The target is the phosphate-specific transport system accessory protein PhoU, from Pseudomonadota.

Target sequence: MDTRYMLEAKKHQIEVNLAALFDEVGNAIDAAIRCLVKKDQGVCEALIRNDVNLNEKRRLLEQDCLVAIASQQPVAHDLRDIIADMRITSELERMGDYAADIAASVLEMDGDDLSALGLLDVQRMSGLCQDMLSHAMRAHRENDAALARRVGADDDELDALLHHLSGALMDAMRANPAHVHNGSRMLWIAHNLERCGDRATNIAEQVIFRVEGVEVELN

Starting minibinder: GKTEEQIKLEKELFKLMDEREKIMREYRKAVLSKDKNEEIIKEIAEKKEKLWDIIEKKYKILIKLE

Modelled complex:
């Protein structure tokens, strides 16, 4: 069997499985935040359960990367591709952890009306995270380092939203200490969304590493 | 600006957030285990609840510090 053909087949399968992980993680984050609006216990519980499946997919994909390296002895560019994909897989699994944690936090909240506790700002943060992940995925698929660099600018906007929301939540809790229970959980959710943005930025850094052979820090 | 007391308390809250993440991972693993152990699940759930009590108490202190 031609060694180059086998390497290309293994890289292709890794990238197909990685693309599926991108979609699963994006869907998990979106579903977790929609549970804030509609309080769907079943969806939240399914998201929590699915985190174990995402961890197993990360483990298997990591093994596929290591086997490809060991069995095919890729040259420098192909080696960078596989190493970057392995690192991206780890970032995606961490984002899945954050989505599951958001779902768990939703289940712990009391009452139905979170509008006084920054619900719209949390939804904006989620939308920005979705955009960052989508841009990182596209940058990876198209080997587009310029698009990858733009993810870092989006992370600055996410950080600004977190700072604004954190202040607003503290003010709400000061004005009415009965808000401490839900307000602290909203702060936690906002923090997890910012962590998701950090992971998307790390993914973009791996795309740049793949394309340009340099390690950069976008944030 | 923020006082040293506020900064210290915020740092403590961030450390507790990291501990909560660890406990939540343990909880999810225990609940989804093929060979569930209800006593281990209950123990982790109690640890989780105690951690939230501490976090909420610290937020109640923090909101009083101006």
């Amino acid at each position: 069997m031609d060694t180059r053909y086998m390497l290309e087949a293994k890289k292709h399968q890794i990238e197909v499985n990685l693309a599926a992980l991108f979609d699963e993680v994006g869907n998990a984050i979106d579903a977790a935040i929609r549970c804030l609006v509609k309080k769907d216990q079943g969806v939240c519980e399914a998201l929590i359960r699915n985190d174990v499946n995402l961890n197993e997919k990360r483990r298997l994909l990591e093994q596929d990367c290591l086997v490809a390296i060991a069995s095919q002895q890729p040259v420098a560019h192909d080696l960078r591709d596989i190493i970057a994909d392995m690192r991206i897989t780890s970032e995606l699994e961490r984002m899945g952890d954050y989505a599951a944690d958001i779902a768990a936090s939703v289940l712990e909240m009391d009452g139905d009306d979170l509008s006084a506790l920054g619900l719209l700002d949390v939804q904006r943060m989620s939308g920005l995270c979705q955009d960052m992940l989508s841009h990182a995925m596209r940058a990876h698929r198209e080997n587009d380092a310029a698009l990858a660099r733009r993810v870092g600018a989006d992370d600055d906007e996410l950080d600004a939203l977190l700072h604004h929301l954190s202040g607003a939540l503290m003010d709400a809790m000061r004005a009415n200490p009965a808000h401490v229970h839900n307000g602290s959980r909203m702060l936690w959710i906002a923090h997890n969304l910012e962590r998701c943005g950090d992971r998307a930025t790390n993914i973009a850094e791996q795309v740049i590493f793949r394309v340009e052979g340099v390690e950069v820090e976008l944030n | 600006g923020k006082t040293e007391e506020q900064i210290k308390l915020e740092k403590e809250l961030f450390k507790l957030m990291d501990e909560r993440e660890k406990i939540m991972r343990e909880y999810r693993k225990a609940v989804l285990s093929k060979d569930k152990n209800e006593e281990i699940i209950k123990e982790i759930a109690e640890k989780k609840e105690k951690l939230w009590d501490i976090i909420e108490k610290k937020y109640k202190i923090l909101i009083k510090l101006e």

All structures here are modeled, so every effect on binding is a prediction rather than a measurement.

## Trial 1: L32Y

My guess from the model is that L32Y strengthens binding greatly. In the starting design, Leu32 on the binder's first helix rests against the target's Arg49 and Val52. Tyrosine keeps those neighbors and also reaches Ile48, so the larger ring probably covers this partly nonpolar patch more fully.

Nearby, the binder's Arg25 moves away from the like-charged target Arg94 and meets Asp97, which may contribute as well. The L32Y variant becomes the reference, the design against which edits are compared.

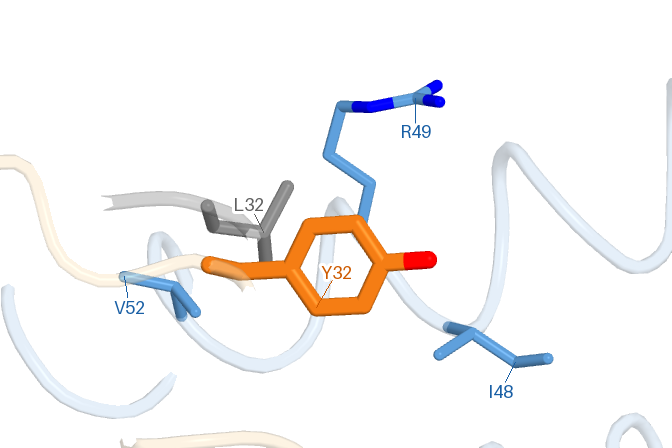
L32Y is shown with Ile48, Arg49 and Val52, with the old side chain in gray, the new one in orange and target residues in blue. The close-ups each come from a single predicted structure, whose polar contacts are dashed; some don't hold up in repeat predictions, and the text doesn't count them.

## Trial 2: Q6A/L62I

It seems from the prediction that the Q6A/L62I variant binds the target much less strongly than the reference. Gln6, early in the first helix, only grazes the target's Arg174, and alanine has no lasting contact. Leu62, late in the second helix, lies against the target's Met170 and makes a backbone hydrogen bond with Arg174. Isoleucine keeps the former contact but loses the bond.

Position 62 is the more involved in the interface, but this trial cannot separate the two edits. Neither is kept.

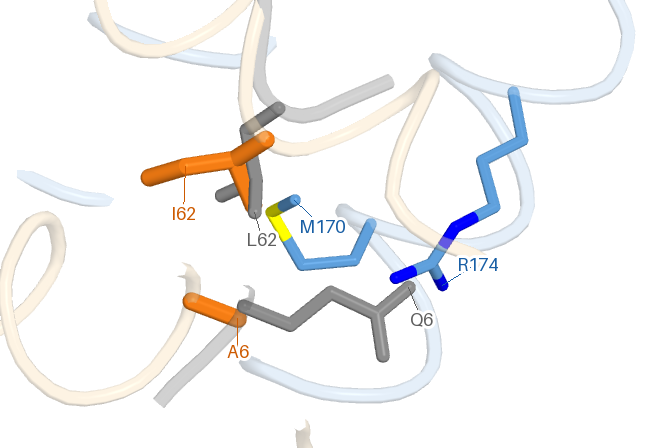
Q6A/L62I is shown with the target's Met170 and Arg174.

## Trial 3: E56D

Basically, E56D pushes predicted binding downward. Glu56, on the binder's second helix, forms a salt bridge with the target's Arg185 and a hydrogen bond with His181. Aspartate preserves the salt bridge but loses the hydrogen bond.

The charge is the same and the side chain is one methylene shorter, so reach is the likely problem. Glu56 stays.

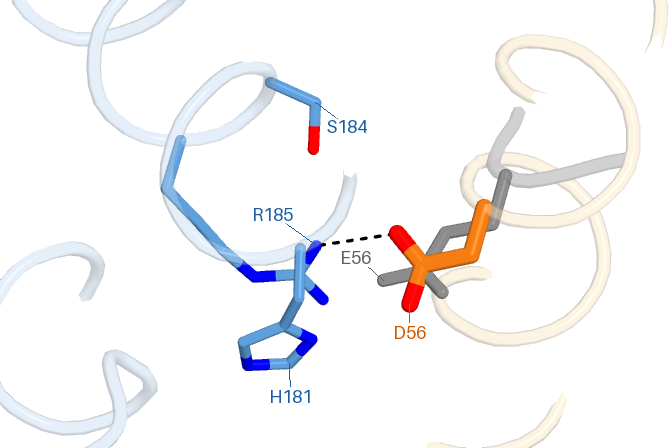
E56D is shown with the target's His181, Ser184 and Arg185.

## Trial 4: L65F

For this binder, L65F is predicted to be about binding-neutral. Leu65 sits in the tail after the second helix and just brushes the target's Arg174. With phenylalanine there, a backbone hydrogen bond to Arg174 appears, but the ring finds no steady target surface to cover.

A larger hydrophobic group presumably offers little when it has nothing to bury itself against. The reference keeps Leu65.

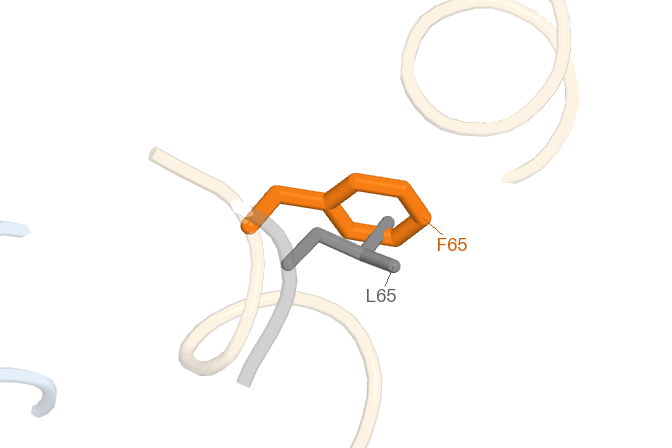
L65F is shown with no target residue close enough to be drawn.

## Trial 5: L62S

My guess, going by the computation, is that L62S weakens binding severely. The variant cannot be placed reliably on the target, so there are no new contacts to interpret.

In the reference, Leu62 offers a nonpolar surface to the target's Met170. Serine is small, polar and less favorable in a helix, so it may both uncover that patch and loosen the end of the binder's second helix. The edit is dropped.

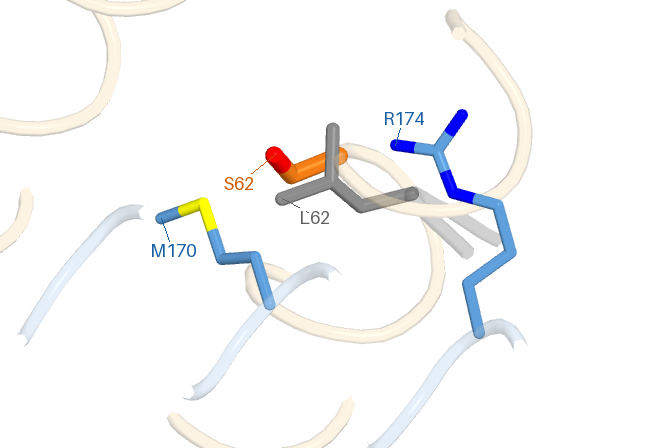
L62S is shown with the target's Met170 and Arg174.

## Trial 6: L62I

It seems that the L62I variant binds the target far less strongly than the reference in the model, so this edit is sufficient for a large loss without Q6A. Isoleucine again touches the target's Met170 and loses the backbone hydrogen bond with Arg174, although the binder's Ile63 picks one up. The binder's Ile55 also loses contact with the target's Trp188.

These shifts do not fully explain so large an effect. Isoleucine branches closer to the backbone than leucine does and may seat the helix differently. Together with the serine result, this suggests that shape matters here as well as hydrophobicity. Leu62 stays.

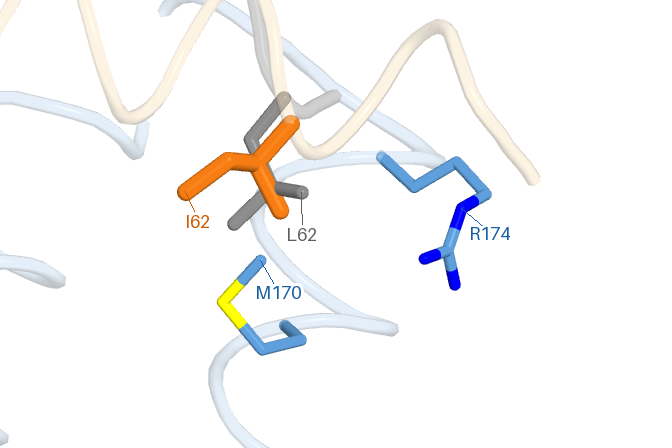
L62I is shown with the target's Met170 and Arg174.

## Trial 7: E21R/Y59P

Basically, E21R/Y59P moves computed binding downward. Glu21, on the first helix, makes a salt bridge with the target's Arg195 and a hydrogen bond with Asn192. Arginine gives up both, leaning against the target's Tyr98 and Asp101 while bringing positive charge close to Arg195.

On the second helix, Tyr59 spans the target's Met170, Met173, Ser184 and Leu187. Proline retains only Ser184 and also tends to disrupt helices. Either edit could account for the decline, and both are discarded.

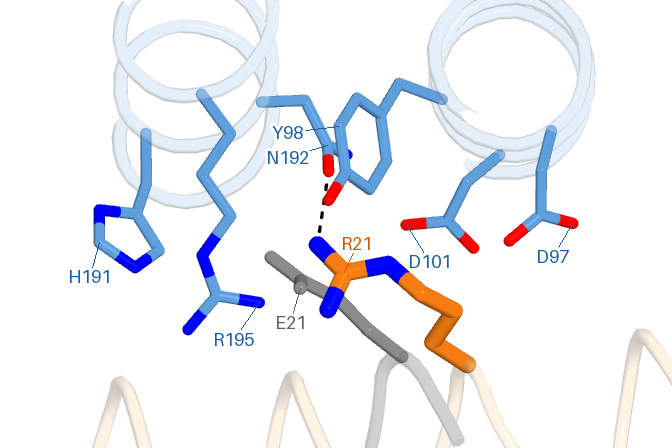
E21R is shown with target residues including Tyr98, Asp101, Asn192 and Arg195.

## Trial 8: M17F/K60Y

For this binder, M17F/K60Y is expected to help binding. Met17, on the first helix, contacts the target's Trp188 and His191. Phenylalanine keeps them and extends to Leu187. Lys60, on the second helix, hardly reaches the target's Val180, whereas tyrosine settles against both Val180 and Pro177.

Each edit trades a flexible chain for a ring that covers more nonpolar surface. That is a plausible source of the gain, though the credit cannot be divided between them. Both join L32Y in the new reference.

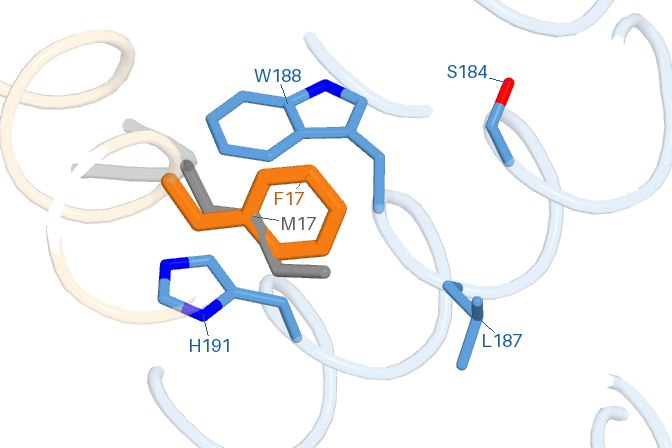
M17F is shown with the target's Ser184, Leu187, Trp188 and His191.

## Trial 9: W52F

My guess from the modeled complex is that W52F leaves binding essentially unchanged. Trp52, on the binder's second helix, hydrogen-bonds to the target's Glu108 and lies along Ser184, Arg185 and Trp188. Phenylalanine cannot donate that bond, and it touches only Glu108 and Trp188.

An aromatic ring beside Trp188 may be enough, or changes elsewhere may compensate, such as a salt bridge from the binder's Arg20 to the target's Asp101. With no clear gain, Trp52 remains.

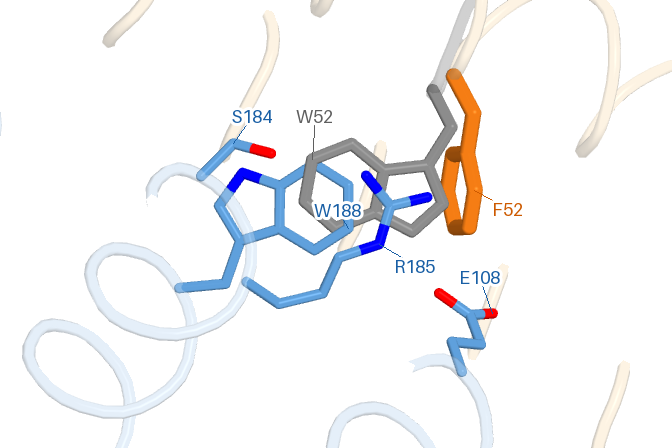
W52F is shown with the target's Glu108, Ser184, Arg185 and Trp188.

## Trial 10: Y32H

It seems that the Y32H variant has about the same predicted affinity as the reference. In the current model, the binder's Tyr32 hydrogen-bonds to the target's Asp51 and rests against Asp51, Val52 and Asn55. Histidine stays against Asp51 and Val52 but loses the bond and the Asn55 contact.

Since tyrosine far outperforms leucine and histidine matches it, a flat ring may matter more here than the hydroxyl. The reference keeps Tyr32.

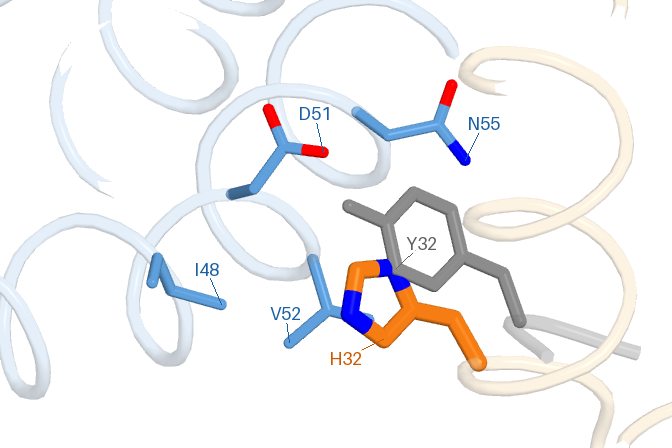
Y32H is shown with the target's Ile48, Asp51, Val52 and Asn55.

## Trial 11: F17Y

Basically, F17Y drives predicted binding sharply downward. The binder's Phe17 nestles among the target's Leu187, Trp188 and His191. Tyrosine keeps the latter two but loses Leu187, and the binder's Glu21 no longer leans on the target's Arg195.

The only chemical difference is a hydroxyl, which needs room and is costly to bury without a hydrogen-bonding partner. It probably forces the ring out of a snug position. Phe17 stays.

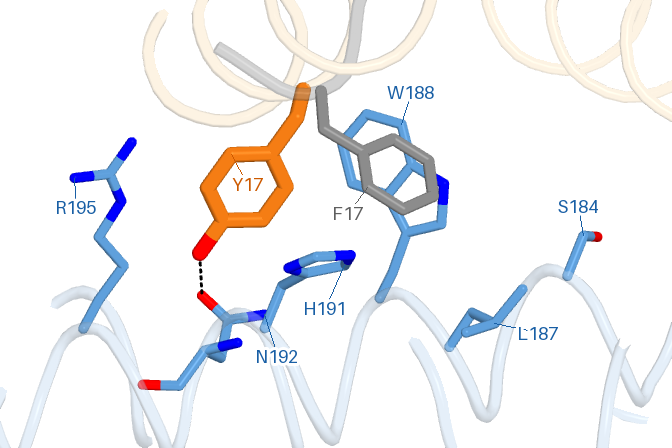
F17Y is shown with target residues including Leu187, Trp188, His191 and Arg195.

## Trial 12: D18Q/I63N

For this binder, D18Q/I63N greatly hinders predicted binding, and the model yields no trustworthy arrangement of the complex. In the reference, Asp18 on the first helix forms a salt bridge with the target's Arg195, and Ile63 on the second covers the target's Met173, Arg174 and Pro177.

Glutamine removes the charge needed for the salt bridge, while asparagine puts a polar amide where a hydrophobic group sat. Either or both could be responsible, and neither is carried forward.

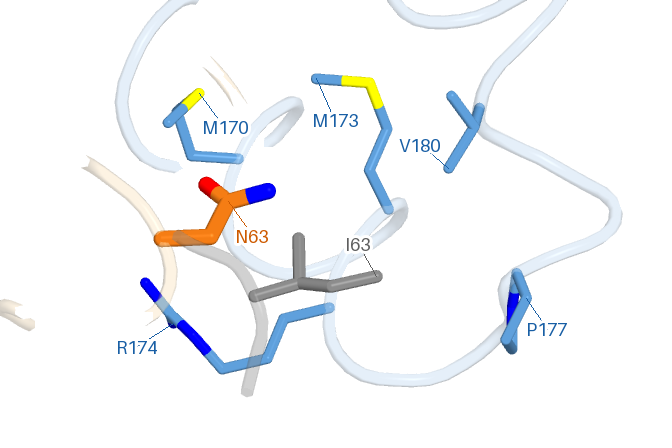
I63N is shown with target residues including Met173, Arg174 and Pro177.

## Trial 13: Y59G

My guess, based on the prediction, is that Y59G weakens binding substantially. The binder's Tyr59 fills the space bordered by the target's Met170, Met173, Ser184 and Leu187. Glycine has no side chain and keeps no stable contact with the target.

Glycine also makes a helix more flexible. This result and the earlier proline-containing variant are both consistent with a need for a large side chain on an intact helix. Tyr59 is retained.

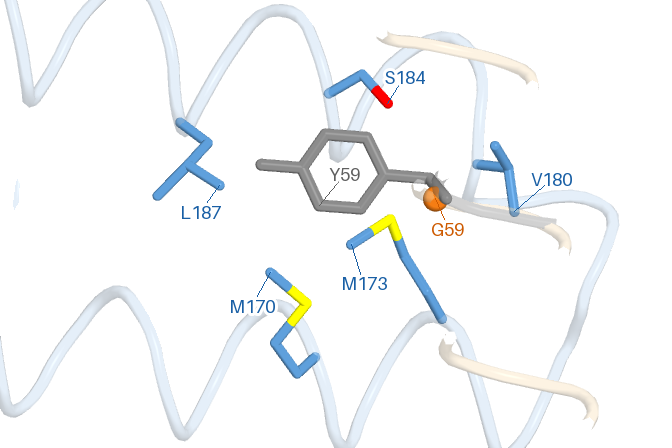
Y59G is shown with the target's Met170, Met173, Val180, Ser184 and Leu187.

## Trial 14: F17W

It seems that the F17W variant, as modeled, binds the target much more weakly than the reference. Tryptophan stays beside the target's Trp188 but exchanges phenylalanine's contacts with Leu187 and His191 for Ser184. The binder's Arg20 also loses its contact with Trp188, and Glu21 loses its hydrogen bond to the target's Tyr98.

The double ring appears too bulky to sit where phenylalanine does. With methionine accommodated and both tyrosine and tryptophan disfavored, the site looks nonpolar and limited in size. The edit is dropped.

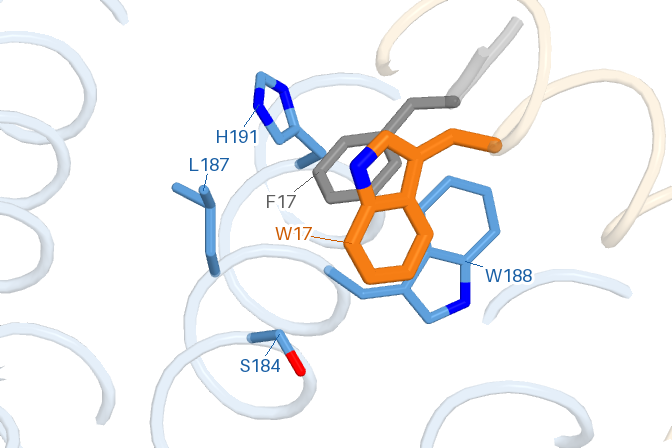
F17W is shown with the target's Ser184, Leu187, Trp188 and His191.

## Trial 15: R20F

Basically, R20F pushes expected binding upward. In the reference, Arg20 on the binder's first helix lies against the target's Trp188 without forming a salt bridge. Phenylalanine has the same partner, so the contacts alone do not explain the gain.

A neutral ring may simply suit the tryptophan surface better, and it removes a positive charge from the vicinity of the target's Arg185. The edit is kept.

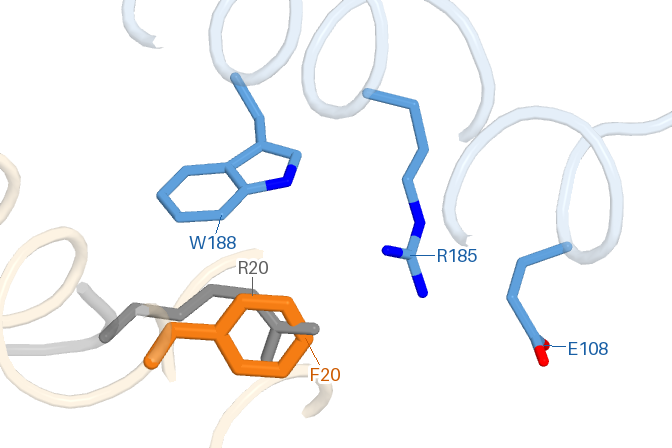
R20F is shown with the target's Glu108, Arg185 and Trp188.

## What the predictions favor

The best design overall carries M17F/R20F/L32Y/K60Y. It has a confidently modeled interface and is predicted to bind far more strongly than the starting design.

Final minibinder: GKTEEQIKLEKELFKLFDEFEKIMREYRKAVYSKDKNEEIIKEIAEKKEKLWDIIEKKYYILIKLE

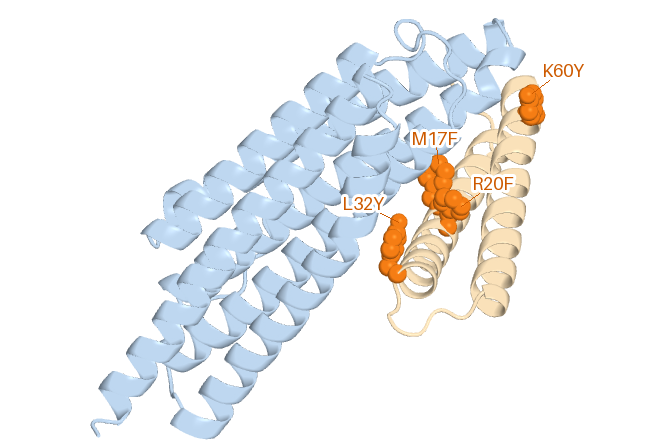
The final complex is shown with the target in pale blue, the binder in pale orange and the side chains of M17F/R20F/L32Y/K60Y as orange spheres.

The predictions favor covering the target's nonpolar helical surfaces with well-fitted side chains. Around the target's Trp188, that means phenylalanine at binder positions 17 and 20, and either tryptophan or phenylalanine at 52. At the patch around the target's Val52, binder position 32 does well with tyrosine or histidine.

On the binder's second helix, Tyr59 and Leu62 cover the region around the target's Met170. Tyr60 and Ile63 extend that coverage toward Pro177, although neither is tested alone.

Among polar contacts, the models favor glutamate at binder position 56, long enough to reach the target's His181. They also retain the binder's Asp18 and Glu21 opposite the target's Arg195, and its Arg28 among the target's Asp51, Asp97 and Asp101, though the individual contributions are unresolved.

The predictions argue against tyrosine or tryptophan at binder position 17, aspartate at 56, glycine at 59, and isoleucine or serine at 62. They also disfavor the combinations E21R/Y59P and D18Q/I63N, each of which alters an acid facing Arg195 and strips away a large side chain from the second helix.